# A helical minibinder against an archaeal metal-dependent regulator

A lone tyrosine, next to a phenylalanine, marks one end of this site on a metal-dependent transcriptional regulator from a Thermoplasmatota archaeon. The rest is largely helical, a hydrophobic patch edged with charged side chains. Every structure and every effect on binding described here comes from calculation, with nothing measured experimentally.

Target sequence: MNKETREEYLETLYKLSLKADGKKIKTGEIAEELGVKPPTVTEVLPRLEEEGCLEYRPYQGVKLTGKGLTEGKRIVRTHRVIEVFLDEYFSISGQTLHEKACEMEHIFDLEMINEMCERLGAPEECPHGNEIPPCDIEICPVEGDRD

Starting binder, 80 residues: SEVIKAIEQAKKKHKKNKGIPREVWEILDALERNARRQLSRASAEEEEELEEELEELYDMLFDLLEEAEEEEEEEEEEED

Co-folded model of the target and the binder:
């Protein structure tokens, strides 16, 4: 599974997990949000579970682990900071803004996005009005030796 | 790598443009450092895909820079 697909799933799962408020996420919700067919989702989820990012039970749904939540939060933050950058300096808006941010987000690491965010004045919302998750110590440390 | 050389060339080509904010150039410099770091850590299987992603990213960024340059006065380009 390539990095872009992996991160698109984790980003989507993070956003859905906030709406679910601790409940499991249905595979149909994931498929709808990503614009893919349900079998595609059920093919990917076991790979993410194998990496320790989620727990998947067929017919019951998906729940992100701490690792998955941390990675998804980072990607959402990266996406939204990039949107501020493009909107402010390149006057890109609407769907084009979202599409370009999606294409760029997979290359940025945490250090780069934190530096970009600081240079942008530490915005709290993206141009669409969504909260930019803060960079706190929970998304920076690597605690991968615990599942 | 070939993509890093292309990035350096394009940055040099566009750096003369006074209409591009310093913050954009600082971000582009940081992105180049990030690209070098990622390529140095990539496995052989990851490297080809990563180079393709970086090439697409920088093509998009430099297209955006060219559009920004076209919105400025074009004194030098029109007066050969």
């Amino acid at each position: 599974m390539n990095k872009e697909t992996r991160e698109e799933y984790l980003e989507t799962l993070y956003k859905l997990s906030l709406k679910a408020d601790g409940k499991k996420i249905k595979t149909g919700e994931i498929a709808e949000e990503l614009g893919v067919k349900p079998p595609t989702v059920t093919e990917v989820l076991p790979r993410l579970e194998e990496e320790g990012c989620l727990e998947y039970r067929p017919y019951q749904g998906v729940k992100l682990t701490g690792k998955g939540l941390t990675e998804g939060k980072r990607i959402v933050r990266t996406h939204r900071v990039i949107e501020v950058f493009l909107d402010e300096y390149f006057s890109i808006s609407g769907q084009t803004l979202h599409e370009k941010a999606c294409e760029m987000e997979h290359i940025f690491d945490l250090e780069m996005i934190n530096e970009m965010c600081e240079r942008l004045g530490a915005p709290e919302e993206c141009p669409h009005g969504n909260e930019i998750p803060p960079c706190d110590i929970e998304i920076c440390p690597v605690e991968g030796d615990r599942d | 790598s070939e993509v890093i050389k292309a990035i350096e060339q394009a940055k040099k080509k566009h750096k003369k443009n006074k209409g591009i904010p310093r913050e954009v150039w600082e971000i582009l410099d940081a992105l180049e450092r990030n690209a070098r770091r990622q390529l140095s850590r990539a496995s052989a299987e990851e490297e080809e895909e990563l180079e393709e992603e970086l090439e697409e990213l920088y093509d998009m960024l430099f297209d955006l820079l060219e559009e920004a340059e076209e919105e400025e006065e074009e004194e030098e380009e029109e007066e050969d």

The binder's second helix runs past target Y89, F85, M116 and M112, while its third covers I107, M104 and F90. Each candidate is built on the working design, the best so far, and compared with it. All changes are in the binder.

## Q38R

Binder Q38, in the second helix, hydrogen bonds to the backbone of target I107. With arginine here, predicted binding is much stronger. R38 keeps that bond, lies against target D109 and forms a salt bridge with it. The longer, positive side chain probably pays off by satisfying both backbone and carboxylate. Q38R enters the working design.

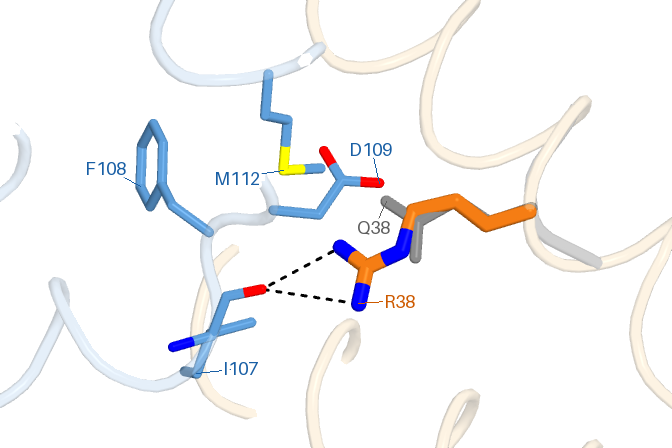
Q38R near target I107, F108, D109 and M112, with the old binder laid onto the new pose, the old side chain gray, the new one orange and target residues blue. Dashes in these pictures mark polar contacts in a single prediction; the text goes by what most predictions agree on, which may be fewer bonds.

## N34Q

Binder N34, a turn earlier, rests against target M112. Glutamine ranks about level with it and is not kept. Q34 extends to target E111 and hydrogen bonds to E115, while binder R38 picks up M112. The new bond may only repay the cost of taking polar groups out of water.

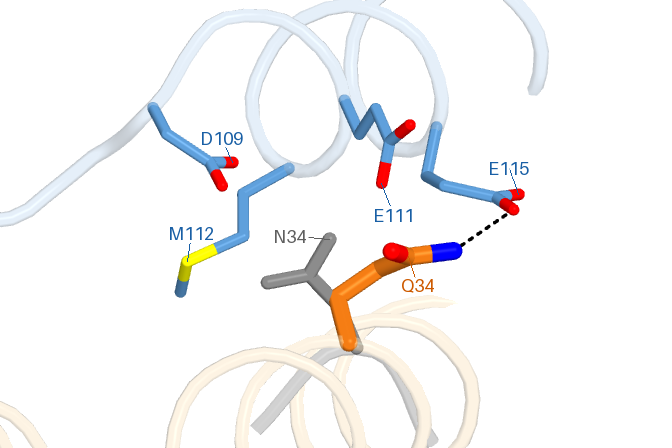
N34Q with target D109, E111, M112 and E115.

## N34W + R37N + R38Y

These second-helix changes replace N34 beside target M112, R37 (now paired with target E111) and R38 at target I107 and D109. The calculation strongly disfavors the candidate and cannot place it reliably. Removing the arginines from an acidic edge while adding bulky rings could explain this, though no change is isolated.

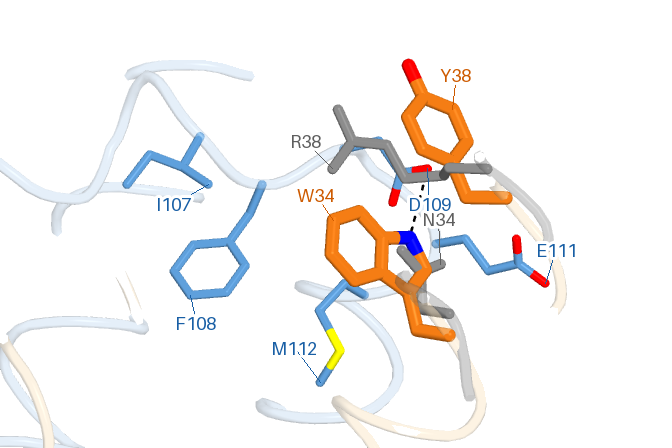
N34W + R38Y with target I107, F108, D109, E111 and M112.

## R37K

Binder R37 forms a salt bridge with target E111. Predicted binding is essentially unchanged with lysine, so R37 stays. K37 makes the same bridge, suggesting that either positive group serves.

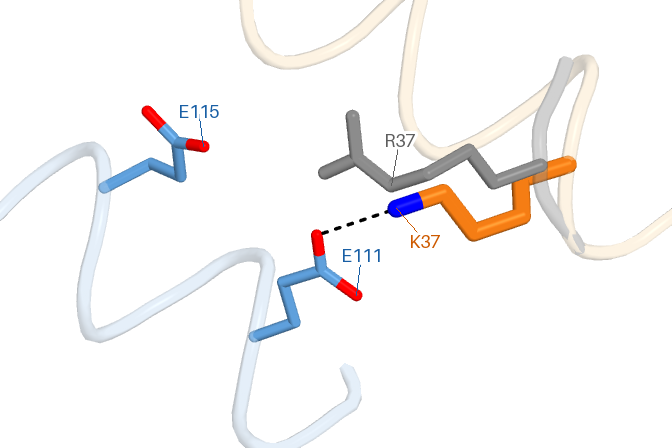
R37K with target E111 and E115.

## L64E

In the third helix, binder L64 touches target F90 and K100. The glutamate candidate scores below the working design. E64 retains these neighbors, adds target I92 and forms a salt bridge with K100; binder L61 also meets target M104. The ion pair probably cannot offset placing a carboxylate against hydrophobic side chains.

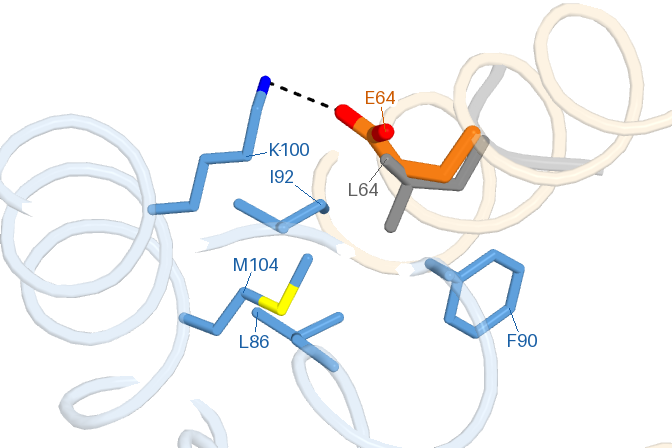
L64E among target L86, F90, I92, K100 and M104.

## H14A + D59E + L64E + E72Q

Of these binder residues, only L64 has consistent partners, target F90 and K100; H14 lies in a loop, and D59 and E72 in the third helix. The candidate ranks much worse. E64 again pairs with K100 beside F90 and I92, and the other new residues stay off the target. Binder E26 and R33 gain salt bridges to target R119 and E115, while A30 loses R119. The glutamate at 64 likely contributes, but the contacts do not explain the larger drop.

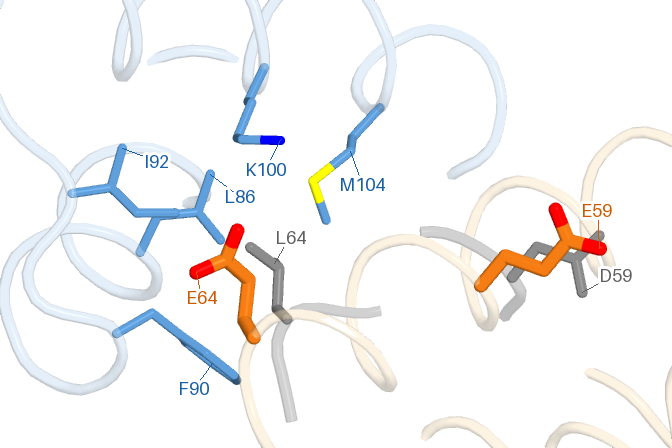
L64E + D59E with target L86, F90, I92, K100 and M104.

## R37K + E53M + L64M

Binder R37 pairs with target E111, third-helix E53 pairs with K3 and touches I107, and L64 meets F90 and K100. Predicted binding is weaker for this combination. K37 keeps its bridge, M53 keeps only I107, and M64 contacts L86, F90 and I92. Since R37K alone is neutral, the cost plausibly comes from the lost K3 bridge, the more flexible side chain at 64, or both.

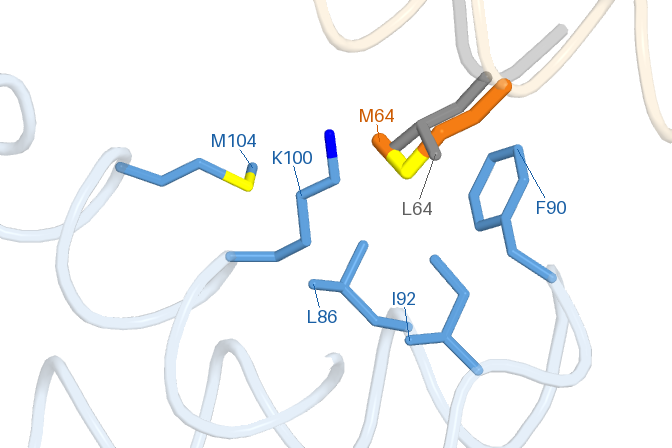
L64M with target L86, F90, I92, K100 and M104.

## E26D

Binder E26, in the second helix, only grazes target R119. Aspartate scores on a par with it and is not adopted. D26 is just as peripheral, so side-chain length seems to matter little here.

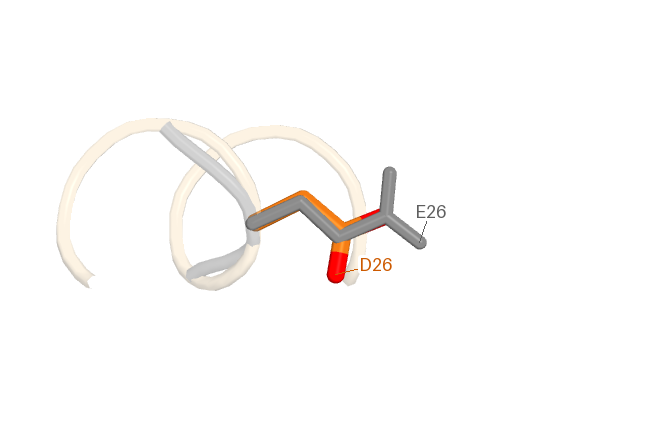
E26D, with no target residue near enough to be drawn.

## E2K + E56Y + M60I

Binder E2, in the first helix, has no lasting partner; in the third, E56 lies against target I107 and M60 against E103 and M104. The calculation neither favors nor disfavors the set, which is dropped. K2 stays free, Y56 merely brushes E103 and I107, and I60 keeps methionine's partners. The new ring apparently finds little surface to cover.

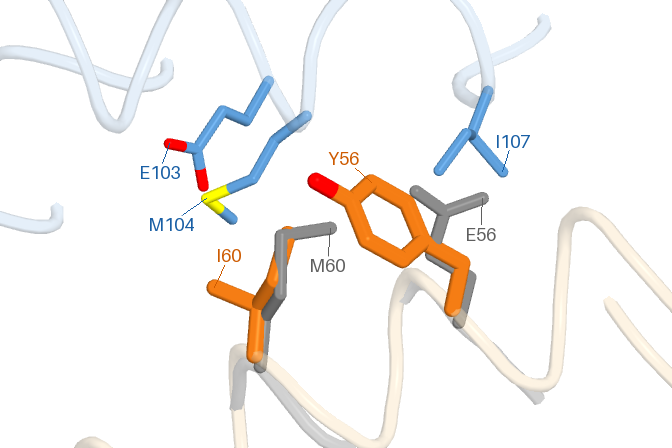
M60I + E56Y with target E103, M104 and I107.

## E23W + L31Y + L65M

In the second helix, binder E23 touches target Y89, and L31 touches F108 and M112; third-helix L65 meets F90. This candidate scores far below the working design. The binder sits differently, with W23 spread over target F85, Y89, M116, R119 and L120, Y31 on M104, I107 and F108, and M65 disengaged. The large rings may force the shift, and their broader contacts do not add up to a better fit.

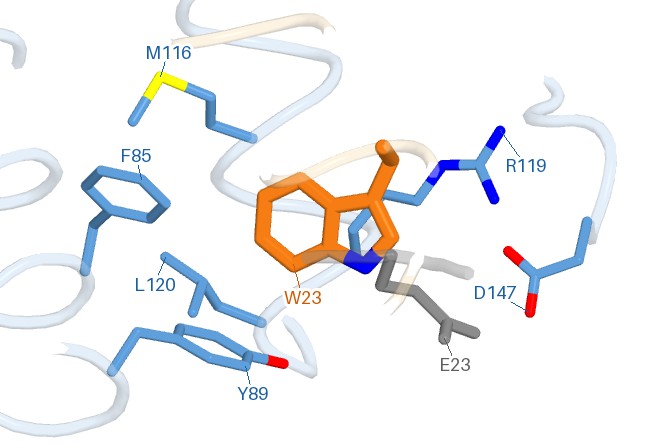
E23W with target F85, Y89, M116, R119, L120 and D147, the old binder laid onto the new pose.

## M60L

Binder M60 spans target E103 and M104. With leucine, the candidate ranks worse. L60 keeps E103 but loses M104, and binder R38 comes near the like charge of target K3. Isoleucine preserves the M104 contact, so shape seems to matter more than hydrophobicity alone.

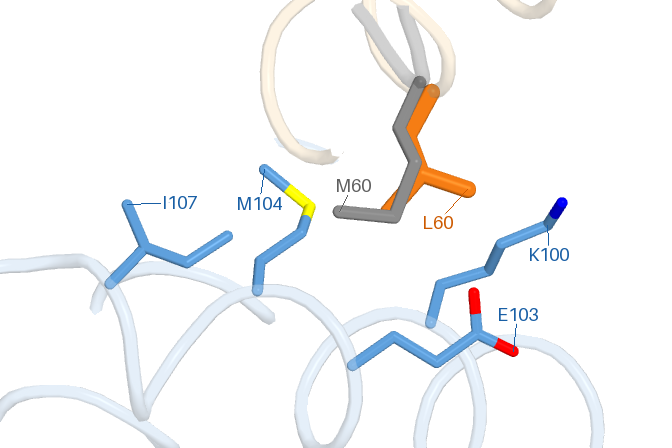
M60L with target K100, E103, M104 and I107.

## E23V + I27S + R41N

Along the second helix, binder E23 meets target Y89, I27 nestles among F85, M116, R119 and L120, and R41 skims E111. Predicted binding is far weaker, and no trustworthy arrangement of the complex emerges. A small polar serine would leave the hydrophobic surface under I27 uncovered, making I27S the likeliest cause, although it is not tested alone.

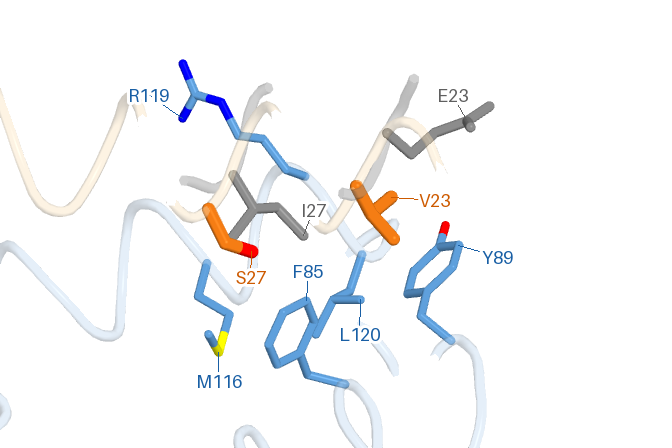
I27S + E23V with target F85, Y89, M116, R119 and L120, the variant laid onto the earlier design's pose.

## V24G + N34Q + E56K + D80Q

Binder V24, in the second helix, touches target Y89, N34 touches M112 and E56 touches I107, while terminal D80 has no regular partner. The calculation favors this candidate, which becomes the working design. Q34 hydrogen bonds to target E115, K56 keeps I107 and forms a salt bridge with E4, and Q80 remains free. G24 only brushes F85 and Y89, but binder I20, I27 and L28 gain target F90, Y89 and F85, respectively. Glycine may let its neighbors settle closer, and lysine may suit the nearby acid. N34Q alone is neutral, and credit cannot be assigned to any single change.

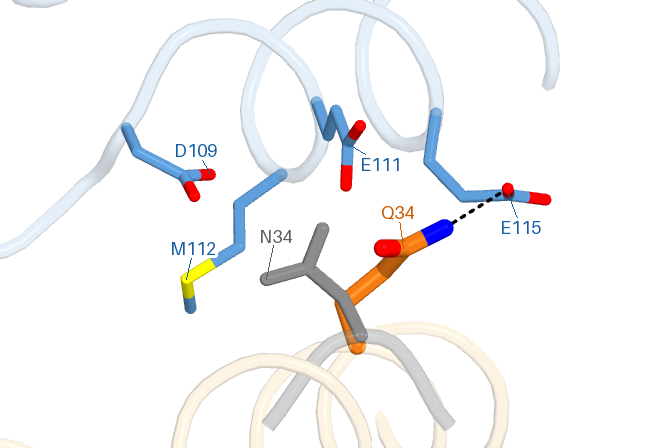
N34Q beside target D109, E111, M112 and E115.

## A30S + L64E + A68H

Binder A30, in the second helix, lies against target E115 and R119; L64 now touches F90 and I92, and A68, a turn further on, makes no consistent contact. The candidate ranks far worse, with its placement on the target uncertain. L64E is a reasonable suspect given its earlier showing, though the other changes may contribute.

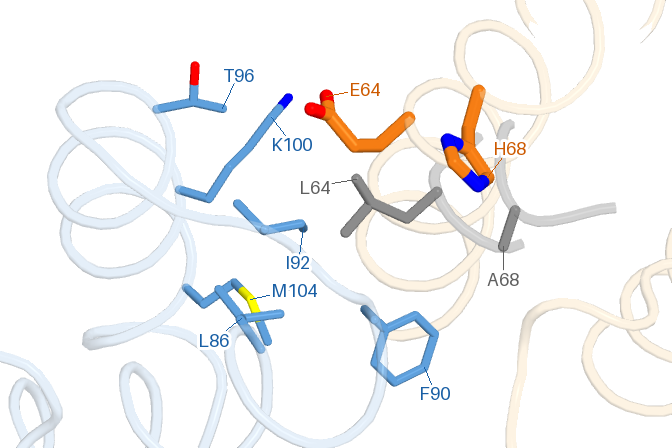
L64E + A68H with target L86, F90, I92, T96, K100 and M104.

## A30S

Here only binder A30, facing target E115 and R119, is replaced. Predicted binding holds about steady, and alanine stays. S30 hydrogen bonds to E115 and keeps R119; binder R37 gains a bridge to target E111 while L31 loses M112. These shifts may cancel, and the tolerance of serine points to L64E or A68H in the preceding candidate.

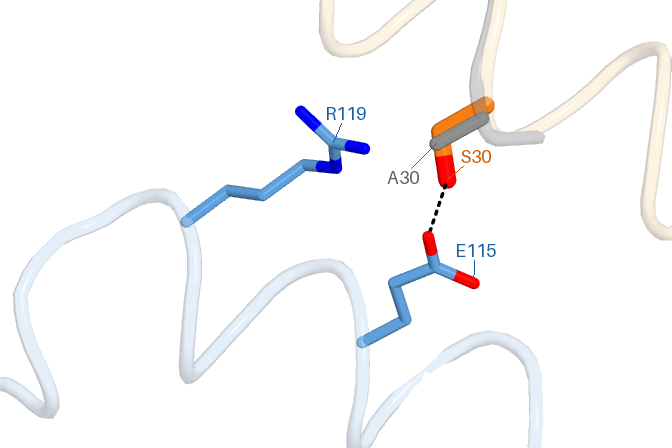
A30S with target E115 and R119.

## P21S + M60I + E71R

Binder P21, in the loop before the second helix, rests on target Y89, M60 covers E103 and M104, and third-helix E71 has no stable partner. The candidate scores above the working design, and all three changes are kept. S21 makes only glancing contact with Y89, I60 retains E103 and M104, and R71 hydrogen bonds to the backbone of target F90. Binder L64 also gains target L86. Arginine's reach to the backbone is a plausible source of the gain, but its effect is not isolated.

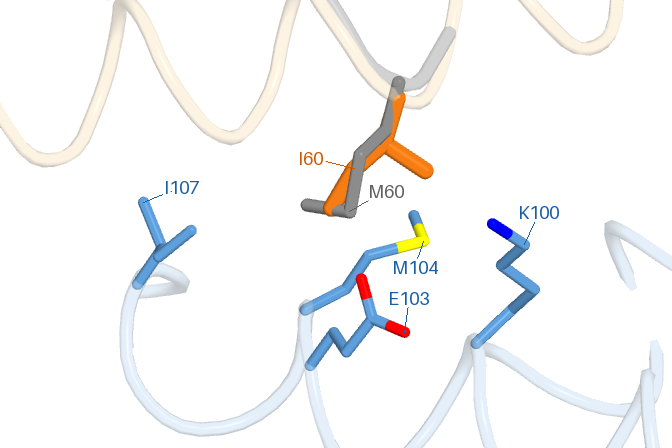
M60I with target K100, E103, M104 and I107.

## The resulting design

The best design overall carries P21S + V24G + N34Q + Q38R + E56K + M60I + E71R + D80Q. Its predicted binding is much stronger than that of the starting binder, and its interface is modelled with confidence.

Final sequence: SEVIKAIEQAKKKHKKNKGISREGWEILDALERQARRRLSRASAEEEEELEEELEKLYDILFDLLEEAEEREEEEEEEEQ

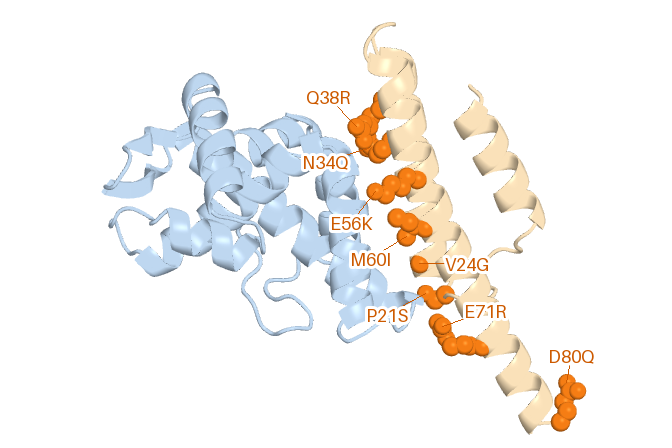
The whole final complex, with the target pale blue, the binder pale orange and side chains that differ from the start as orange spheres.

## What this target wants from a binder

The predictions favor an aliphatic core. Binder I27 covers target F85, Y89, M116 and L120; L31 covers F108 and M112; L57 and L61 meet M104; and L64 and L65 lie against F90. Position 60 appears to need a shape that reaches target M104, as methionine and isoleucine do.

At the rim, the clearest preference is arginine at binder 38, engaging target D109 and the I107 backbone. The favored design also has E53 paired with target K3, R41 with E111, Q34 bonded to E115 and R71 to the F90 backbone, although none is shown to help alone. Conservative changes at binder 26, 30, 34 and 37 are tolerated.

The calculation argues against glutamate at 64, even with a salt bridge, and against leucine at 60. On the less direct evidence of combined changes, it also disfavors serine at 27 and large aromatic rings at 23, 31, 34 and 38.